# Designing a nanobody against the Pam3 baseplate plug gp18

The target is the cyanophage baseplate Pam3 plug gp18 domain-containing protein.

Target sequence: MNLQEIPLTPNNQHFSITLAGQLLNMRIIWRDAAGWVMDLMNSADEVLISGAPLVPGVDLLAQYKHLGIKGALVVAVENTAEQYPSKTNLGLASHLYFIPESP

Starting nanobody, numbered sequentially along the chain: QVQLVESGGGSVQAGGSLRLSCAASGYTNVHMFIAWFRQAPGKGDERVAVILLGSDVTNYADSVKGRFTISQDNAKNTVYLQMNSLKPEDTALYYCASESFGYGEPPYRNWGQGTQVTVSS

In silico complex, binder last:
Amino acid sequence: MNLQEIPLTPNNQHFSITLAGQLLNMRIIWRDAAGWVMDLMNSADEVLISGAPLVPGVDLLAQYKHLGIKGALVVAVENTAEQYPSKTNLGLASHLYFIPESP
Amino acid sequence: QVQLVESGGGSVQAGGSLRLSCAASGYTNVHMFIAWFRQAPGKGDERVAVILLGSDVTNYADSVKGRFTISQDNAKNTVYLQMNSLKPEDTALYYCASESFGYGEPPYRNWGQGTQVTVSS
């Protein structure tokens, strides 16, 4: 299986990442009312996605296919009582995956 | 411990259809991936479809997109691969695999033994 796990910590974070050969910047911030929220920027600091909550079971890129990122970006939470990425479980019991389209 | 058993393989004429099943037994992690792979003679493994259990998130290889559909029945702990418009090139051993992750542990996979699909021209 050619899944790519994006390693996270339970902290606000900002890092560069390559998804399907495209260099991007990702920012993940905890917001009290919304939980963990993702922003995605290109290498020129242009915002591509703003304020996408880390919701399990959906493709976070579903409404952004025009960006040309070939794959799905998916949150999964291990089988625990918590059903969303919590303030303390990010990168531990909750995970962010990129599923590239196969060639 | 998850165990995977494939069924539904067989021989079919080109243009035909088959439905493969991957039955999971034991405890299944709700946030776990199931994928269908195939291995044709003399070729490496190809991932043809993947699904995140408990969701609608799927992904397909370009070689099968539009012809194959992966789906799940959570009540039966079973994942299906509906294969339509089959071609001789789809002839392979089809097997399912699961992958789960835990904190501080490497990912692990469980594999089925596979079910043979043969498509004659």
């Amino acid at each position: 299986m050619n899944l790519q796990e994006i390693p996270l910590t339970p902290n606000n974070q900002h890092f560069s990442i390559t998804l399907a050969g495209q260099l991007l910047n990702m920012r993940i911030i905890w917001r009290d009312a919304a939980g963990w929220v993702m922003d995605l920027m290109n290498s020129a600091d242009e915002v591509l996605i703003s304020g996408a909550p880390l919701v399990p079971g959906v493709d976070l890129l579903a409404q952004y296919k025009h960006l040309g990122i070939k794959g799905a970006l998916v949150v999964a939470v291990e089988n625990t009582a918590e059903q969303y990425p919590s303030k303390t479980n990010l990168g531990l019991a909750s995970h962010l995956y990129f599923i590239p389209e196969s060639p | 411990q998850v165990q995977l058993v494939e069924s539904g393989g067989g021989s079919v004429q080109a243009g035909g259809s088959l439905r493969l099943s991957c039955a999971a037994s034991g405890y299944t992690n709700v946030h776990m991936f199931i994928a269908w792979f195939r291995q044709a003679p003399g070729k490496g493994d190809e991932r043809v479809a993947v699904i995140l259990l408990g969701s609608d998130v799927t992904n397909y290889a370009d070689s099968v997109k539009g012809r194959f559909t992966i789906s799940q029945d959570n009540a039966k702990n079973t994942v299906y691969l509906q294969m339509n418009s089959l071609k001789p090139e789809d002839t392979a051993l089809y097997y399912c695999a699961s992958e789960s992750f835990g904190y501080g542990e490497p990912p692990y996979r469980n594999w089925g033994q596979g079910t043979q699909v043969t498509v004659s021209s």

All structures here are modeled, so every effect on binding is a prediction, not a measurement.

## CDR3 and its neighbors

The first variant changes the nanobody's proline 106 to serine, in CDR3. The starting design has no reliable pose, so the proline has no known partner. Predicted binding is reduced, and the start remains the reference, the design to beat. The variant cannot be placed reliably either, leaving the drop unexplained.

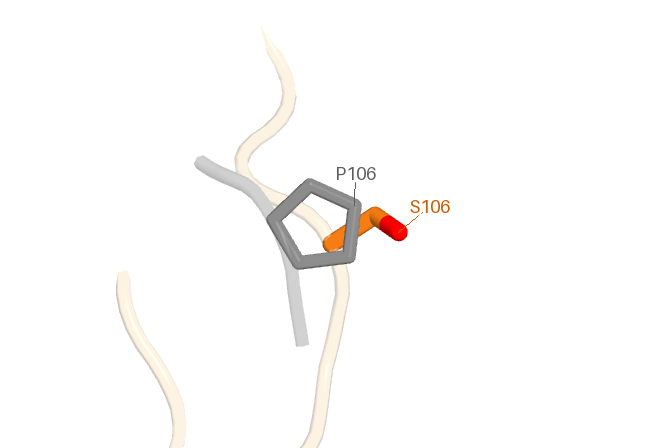
Proline 106 to serine, with no target residue nearby; close-ups show old side chains in gray, new ones in orange and target residues in blue. Each close-up shows one of several predicted models, with close polar atoms joined by dashes; a bond that most other predictions lack is treated as absent in the text.

Next come phenylalanine 101 to proline and tyrosine 103 to arginine, two CDR3 positions without known contacts. Predicted binding is greatly improved, making this the reference. A pose emerges, with Pro101 against the target's Ala76, His95 and Tyr97, and Arg103 grazing its Glu78. Proline may stiffen the loop to fit these strands, though neither mutation is tested alone.

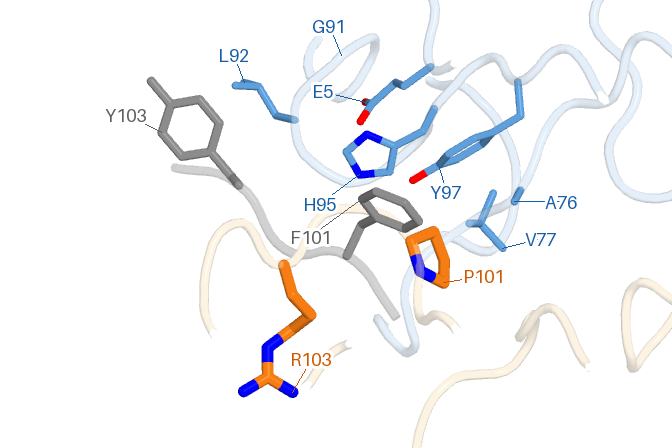
Phenylalanine 101 to proline and tyrosine 103 to arginine, near target Ala76, His95 and Tyr97.

Histidine 31 to asparagine, in CDR1, is paired with serine 100 to arginine. The histidine rests on target Ala76 and Val77 and hydrogen-bonds to the Val77 backbone, while the serine brushes Tyr97. The variant ranks worse. Its pose becomes uncertain, perhaps from losing the ring or from crowding by arginine.

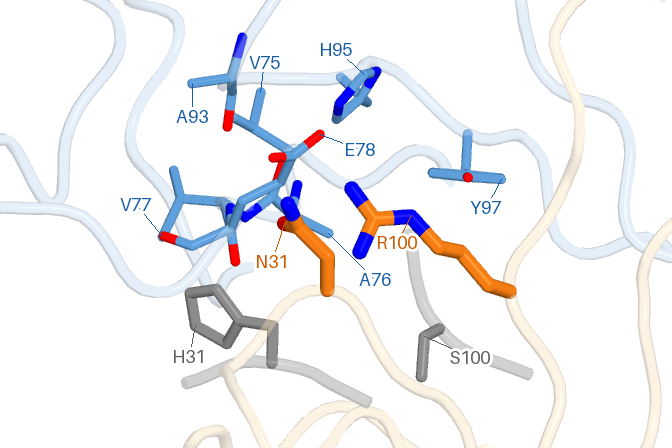
Histidine 31 to asparagine and serine 100 to arginine, overlaid near target Ala76, Val77 and Tyr97.

Tyrosine 108 to phenylalanine removes a hydroxyl from a CDR3 residue with no consistent target contact. This is predicted to improve binding and is carried forward. Phe108 settles on target Asn2 and Leu3, and the nanobody's Pro107 also reaches Leu3, although framework contacts with target Met1 disappear. A fully nonpolar ring probably suits the leucine better.

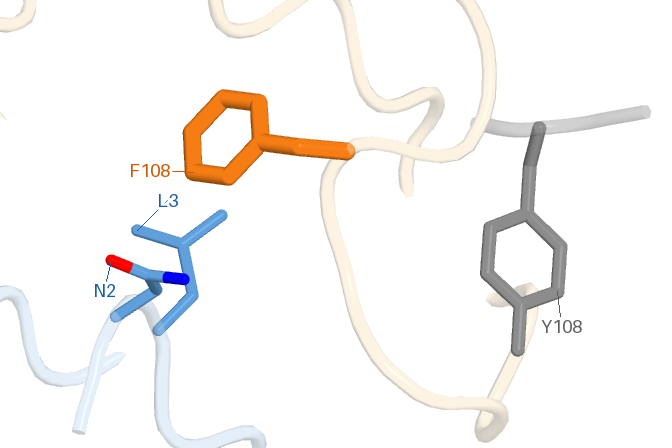
Tyrosine 108 to phenylalanine, beside target Asn2 and Leu3.

## CDR2 and the flanking loops

Asparagine 59 to arginine, in CDR2, comes with proline 106 to serine. The asparagine lies against target Ile99, and the proline has no stable partner. Predicted binding is sharply reduced. With no dependable pose, the cause is unclear.

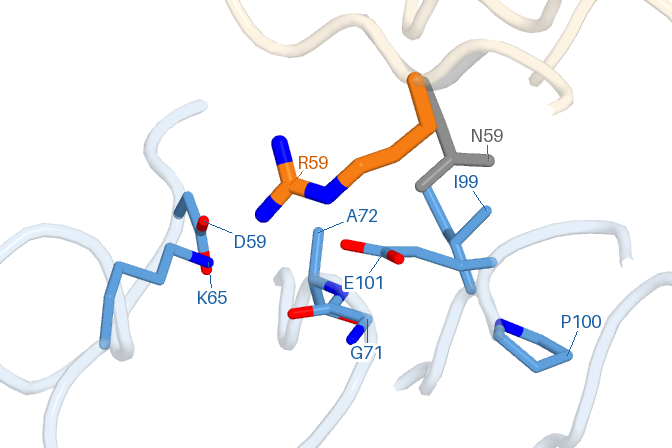
Asparagine 59 to arginine, overlaid near target Asp59, Ile99 and Glu101.

Another variant combines asparagine 59 to proline with proline 101 to arginine, replacing residues that touch target Ile99 and target Ala76 and His95, respectively. It ranks far worse. The pose is lost, possibly because proline distorts the CDR2 backbone or because CDR3 misses its compact ring.

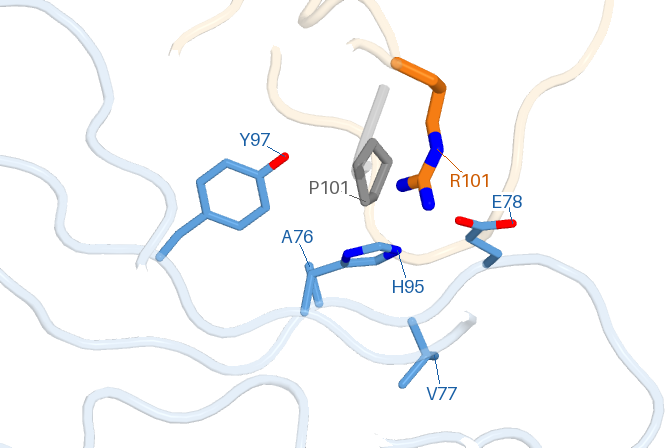
Proline 101 to arginine, overlaid near target Ala76, His95 and Tyr97.

Histidine 31 to tryptophan is tried with phenylalanine 108 to tyrosine. The histidine touches target Pro56, Ala76 and Val77, bonding to Val77 through both backbone and side chain; the phenylalanine covers Asn2 and Leu3. The pair is predicted to impair binding severely. Trp31 keeps the packing and adds target Gly57 but loses the hydrogen bonds, while Tyr108 leaves Leu3. Both losses plausibly matter.

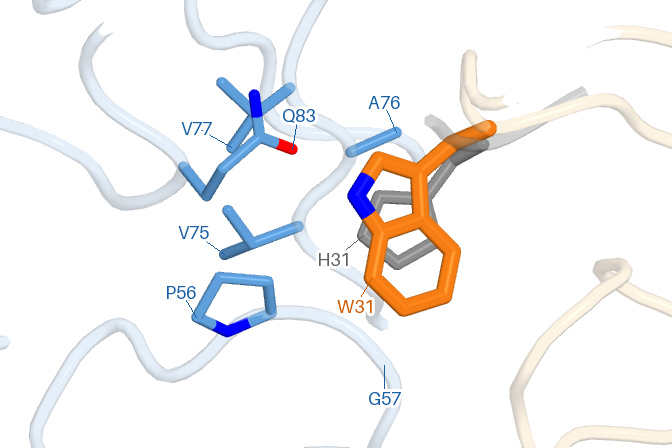
Histidine 31 to tryptophan, among target Pro56, Gly57, Ala76 and Val77.

## CDR3 along the target's N-terminus

Glycine 102 to arginine alters a residue whose backbone hydrogen-bonds to target Tyr97. Predicted binding is reduced. The bond survives, and the loop gains contacts with target Gln4, Glu5 and Val77, but Pro101 leaves His95, and the nanobody's Glu99 and Pro107 leave Leu3. In this version of the loop, the rearrangement seems to cost more than it returns.

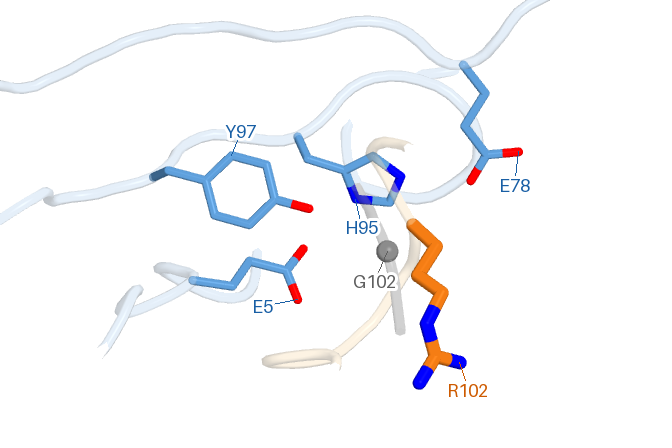
Glycine 102 to arginine, near target Glu5, His95 and Tyr97.

Glutamate 105 to glycine and proline 106 to serine replace two residues with no lasting target contacts. The variant ranks better and becomes the reference. Ser106 pairs backbone to backbone with target Leu3, Gly105 skims Leu3 through Glu5, and the backbone of nearby Gly104 bonds to Glu5 and Tyr97. Unlike proline, serine has a backbone NH to donate. Since it appeared in two losing variants, it may need the flexible neighboring glycine to help.

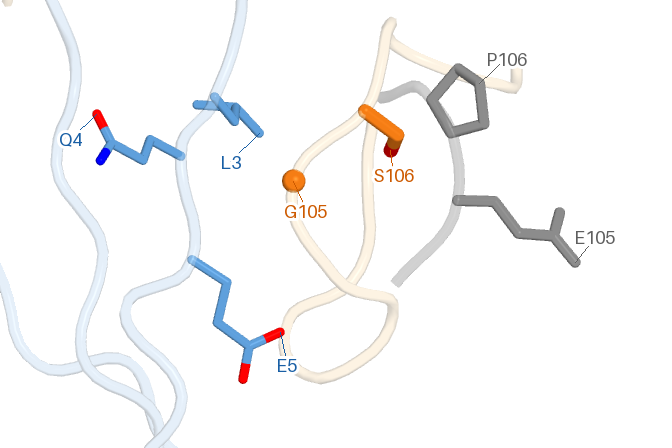
Glutamate 105 to glycine and proline 106 to serine, along target Leu3, Gln4 and Glu5.

## The central strands and their edges

Phenylalanine 33 to histidine, glycine 102 to histidine and glycine 105 to arginine arrive together. The CDR1 phenylalanine sits among target Leu3, Val74, Ala76, Tyr97 and Ile99; the glycines bond to Tyr97 and skim the N-terminal stretch, respectively. Predicted binding is greatly reduced. No reliable pose remains. A polar ring on that hydrophobic patch is one suspect, but either lost glycine could contribute.

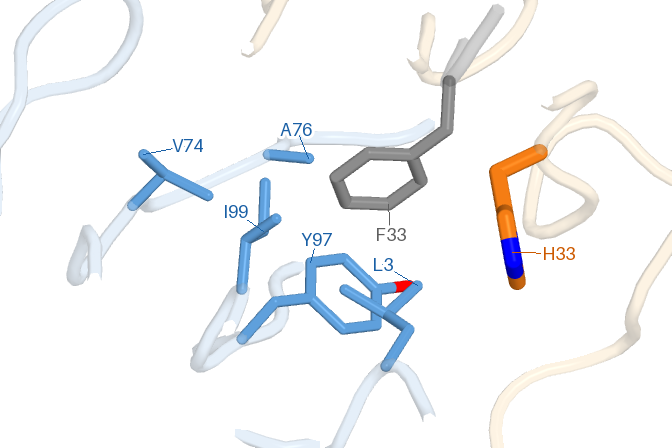
Phenylalanine 33 to histidine, with target Leu3, Val74, Ala76, Tyr97 and Ile99.

Asparagine 59 to arginine is now tested alone, where the asparagine touches target Ile99 and Glu101. It ranks far worse. The pose is again uncertain, so this reference does not seem to accommodate the arginine, for reasons the contacts do not reveal.

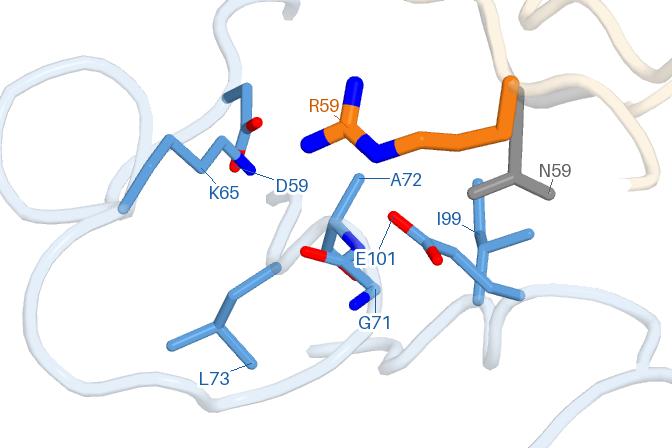
Asparagine 59 to arginine, overlaid near target Asp59, Ala72, Ile99 and Glu101.

Serine 106 to isoleucine changes the residue paired with the backbone of target Leu3. The mutation is predicted to impair binding. Ile106 makes no lasting contact, and the nanobody's Gly104 loses its bond to target Tyr97. A branched side chain may keep the loop from lying close.

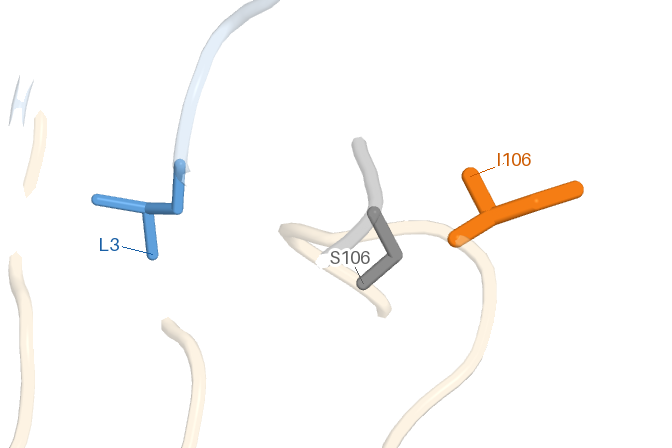
Serine 106 to isoleucine, beside target Leu3.

Histidine 31 to asparagine, by itself, replaces the ring that rests on target Ala76 and Val77 and bonds to the latter's backbone. Predicted binding falls steeply. Asn31 still touches Val77 and keeps one hydrogen bond, but loses the backbone pairing and the Ala76 contact. Histidine apparently supplies a fit that a small amide cannot.

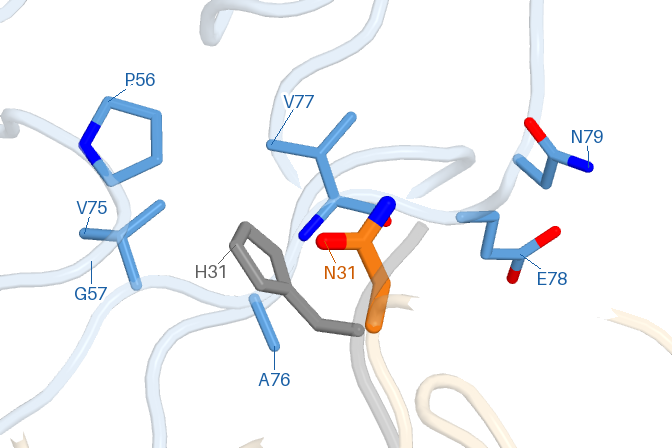
Histidine 31 to asparagine, near target Ala76 and Val77.

Glutamate 99 to phenylalanine swaps a CDR3 residue lying against target Leu3. The result ranks far worse. Phe99 meets target Tyr97 instead, while CDR1 loses contacts with Val74, Gln83 and the Val77 backbone. The bulky ring probably nudges the neighboring loop out of place.

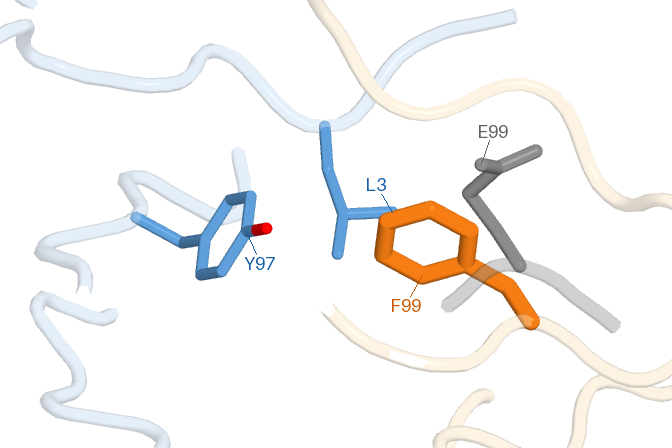
Glutamate 99 to phenylalanine, with target Leu3 and Tyr97.

## Contacts across the three loops

Serine 55 to asparagine, in CDR2, joins glycine 102 to lysine and phenylalanine 108 to leucine. The old residues contact target Gly57, Tyr97 and Leu3, respectively. Predicted binding is strongly reduced. The nanobody shifts: Asn55 bonds to the backbone of target Val77, Lys102 only grazes Glu5, and Leu108 has no regular partner. Several anchors give way, and no single mutation can be blamed.

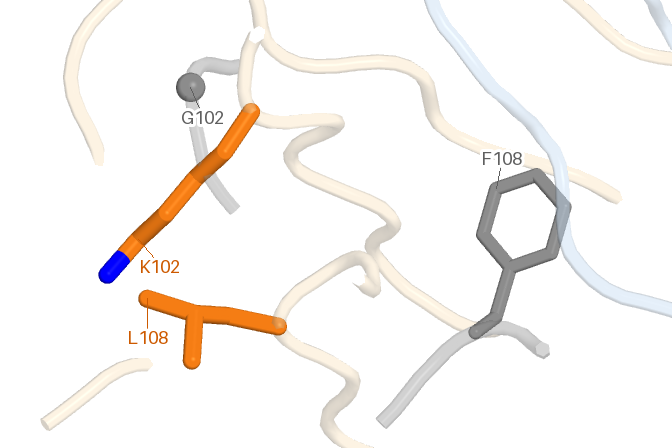
Glycine 102 to lysine and phenylalanine 108 to leucine, with no target residue close enough to draw.

Histidine 31 to asparagine returns with arginine 109 to aspartate. The histidine holds target Ala76 and Val77, while the CDR3 arginine has no persistent contact. This variant ranks far worse. Asn31 moves to target Glu78 and Tyr97, the nanobody's Phe33 loses Val74 and Ala76, and Asp109 finds no partner. The asparagine, costly alone, could be explanation enough.

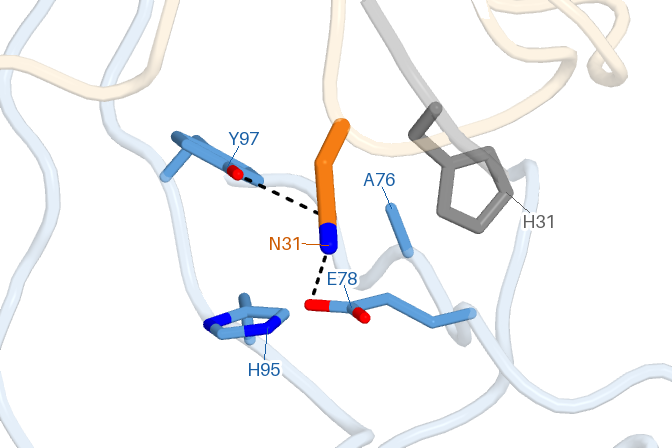
Histidine 31 to asparagine, near target Ala76, Glu78 and Tyr97.

Phenylalanine 33 to tryptophan and glycine 104 to lysine enlarge the residue on the target's hydrophobic patch and the one whose backbone bonds to its Glu5 and Tyr97. Together they are predicted to impair binding greatly. The model finds no convincing pose, and crowding at either site is plausible.

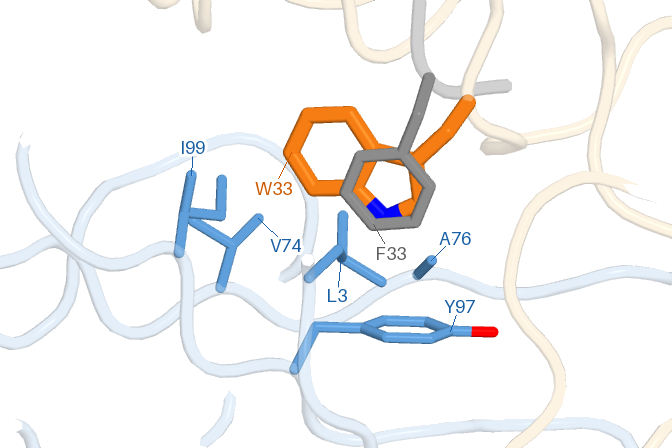
Phenylalanine 33 to tryptophan, with target Leu3, Val74, Ala76, Tyr97 and Ile99.

Histidine 31 to asparagine and phenylalanine 108 to tyrosine alter the contacts with target Ala76 and Val77 and with target Leu3. Predicted binding is much reduced. The pose becomes unreliable, consistent with each residue having fared worse in a single-mutation comparison.

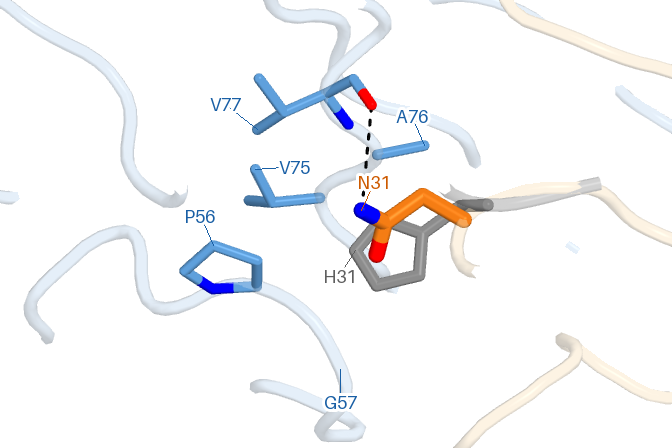
Histidine 31 to asparagine, near target Pro56, Ala76 and Val77.

Asparagine 59 to arginine, glycine 102 to arginine and proline 107 to glutamate are combined. The old residues touch target Ile99 and Glu101, bond to Tyr97, and brush Asn2, respectively. Predicted binding is improved, and all three mutations are kept. Arg59 forms a salt bridge with target Asp59, bonds to the Gly71 backbone and lies against Ala72 and Ile99. Arg102 retains the Tyr97 bond, and Glu107 hydrogen-bonds to Asn2, though the nanobody's His31 loses its backbone pairing with Val77. Each arginine hurt when added alone, so the gain seems to depend on the combination; Glu107 is never tested separately.

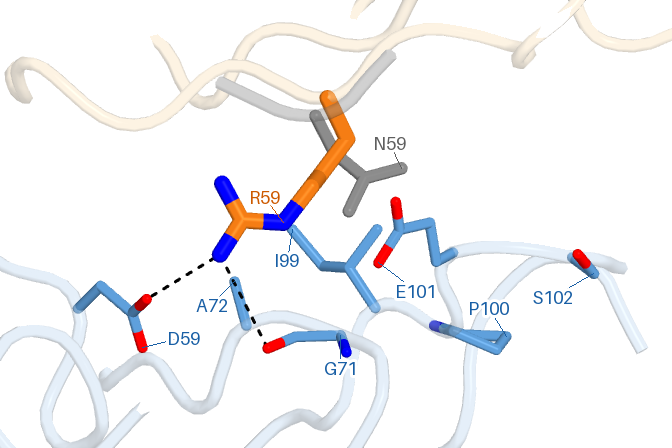
Asparagine 59 to arginine, among target Asp59, Gly71, Ala72 and Ile99.

## What the target wants

That variant is the best overall, ranking far better than the start, with a confidently predicted interface.

Final sequence: QVQLVESGGGSVQAGGSLRLSCAASGYTNVHMFIAWFRQAPGKGDERVAVILLGSDVTRYADSVKGRFTISQDNAKNTVYLQMNSLKPEDTALYYCASESPRRGGSEFRNWGQGTQVTVSS

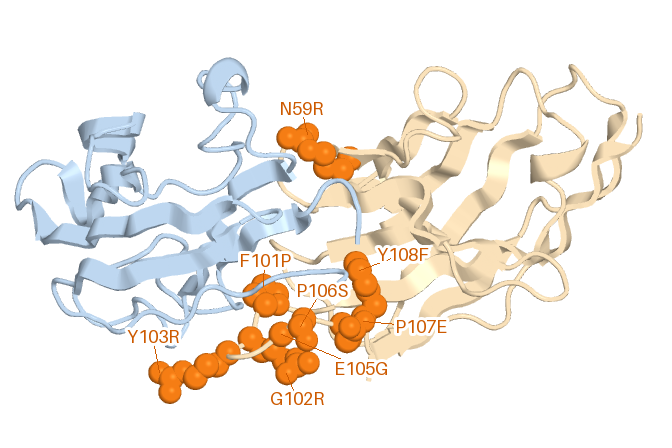
The final complex, with the target in pale blue, the nanobody in pale orange and mutated side chains as orange spheres.

The predictions favor a nonpolar center. The nanobody's Phe33 covers target Leu3, Val74, Ala76, Tyr97 and Ile99, compact Pro101 sits against Ala76 and His95, and Phe108 rests on Asn2 and Leu3. Position 31 prefers histidine, which both packs and hydrogen-bonds at target Val77, while residues 27 to 30 gather around target Asn79.

Along the target's N-terminus, the models favor small residues: Gly104, Gly105 and Ser106 make backbone hydrogen bonds to Asn2, Leu3 and Glu5. At the rim, Arg59 and framework Lys65 pair with target Asp59 and Glu101, but Arg59 and Arg102 are favored only together and alongside Glu107.

The predictions argue against asparagine at 31, phenylalanine at 99, isoleucine at 106 and tyrosine at 108. Replacing Phe33, Pro101 or Gly104 also looks risky, although those changes were only tried in combination.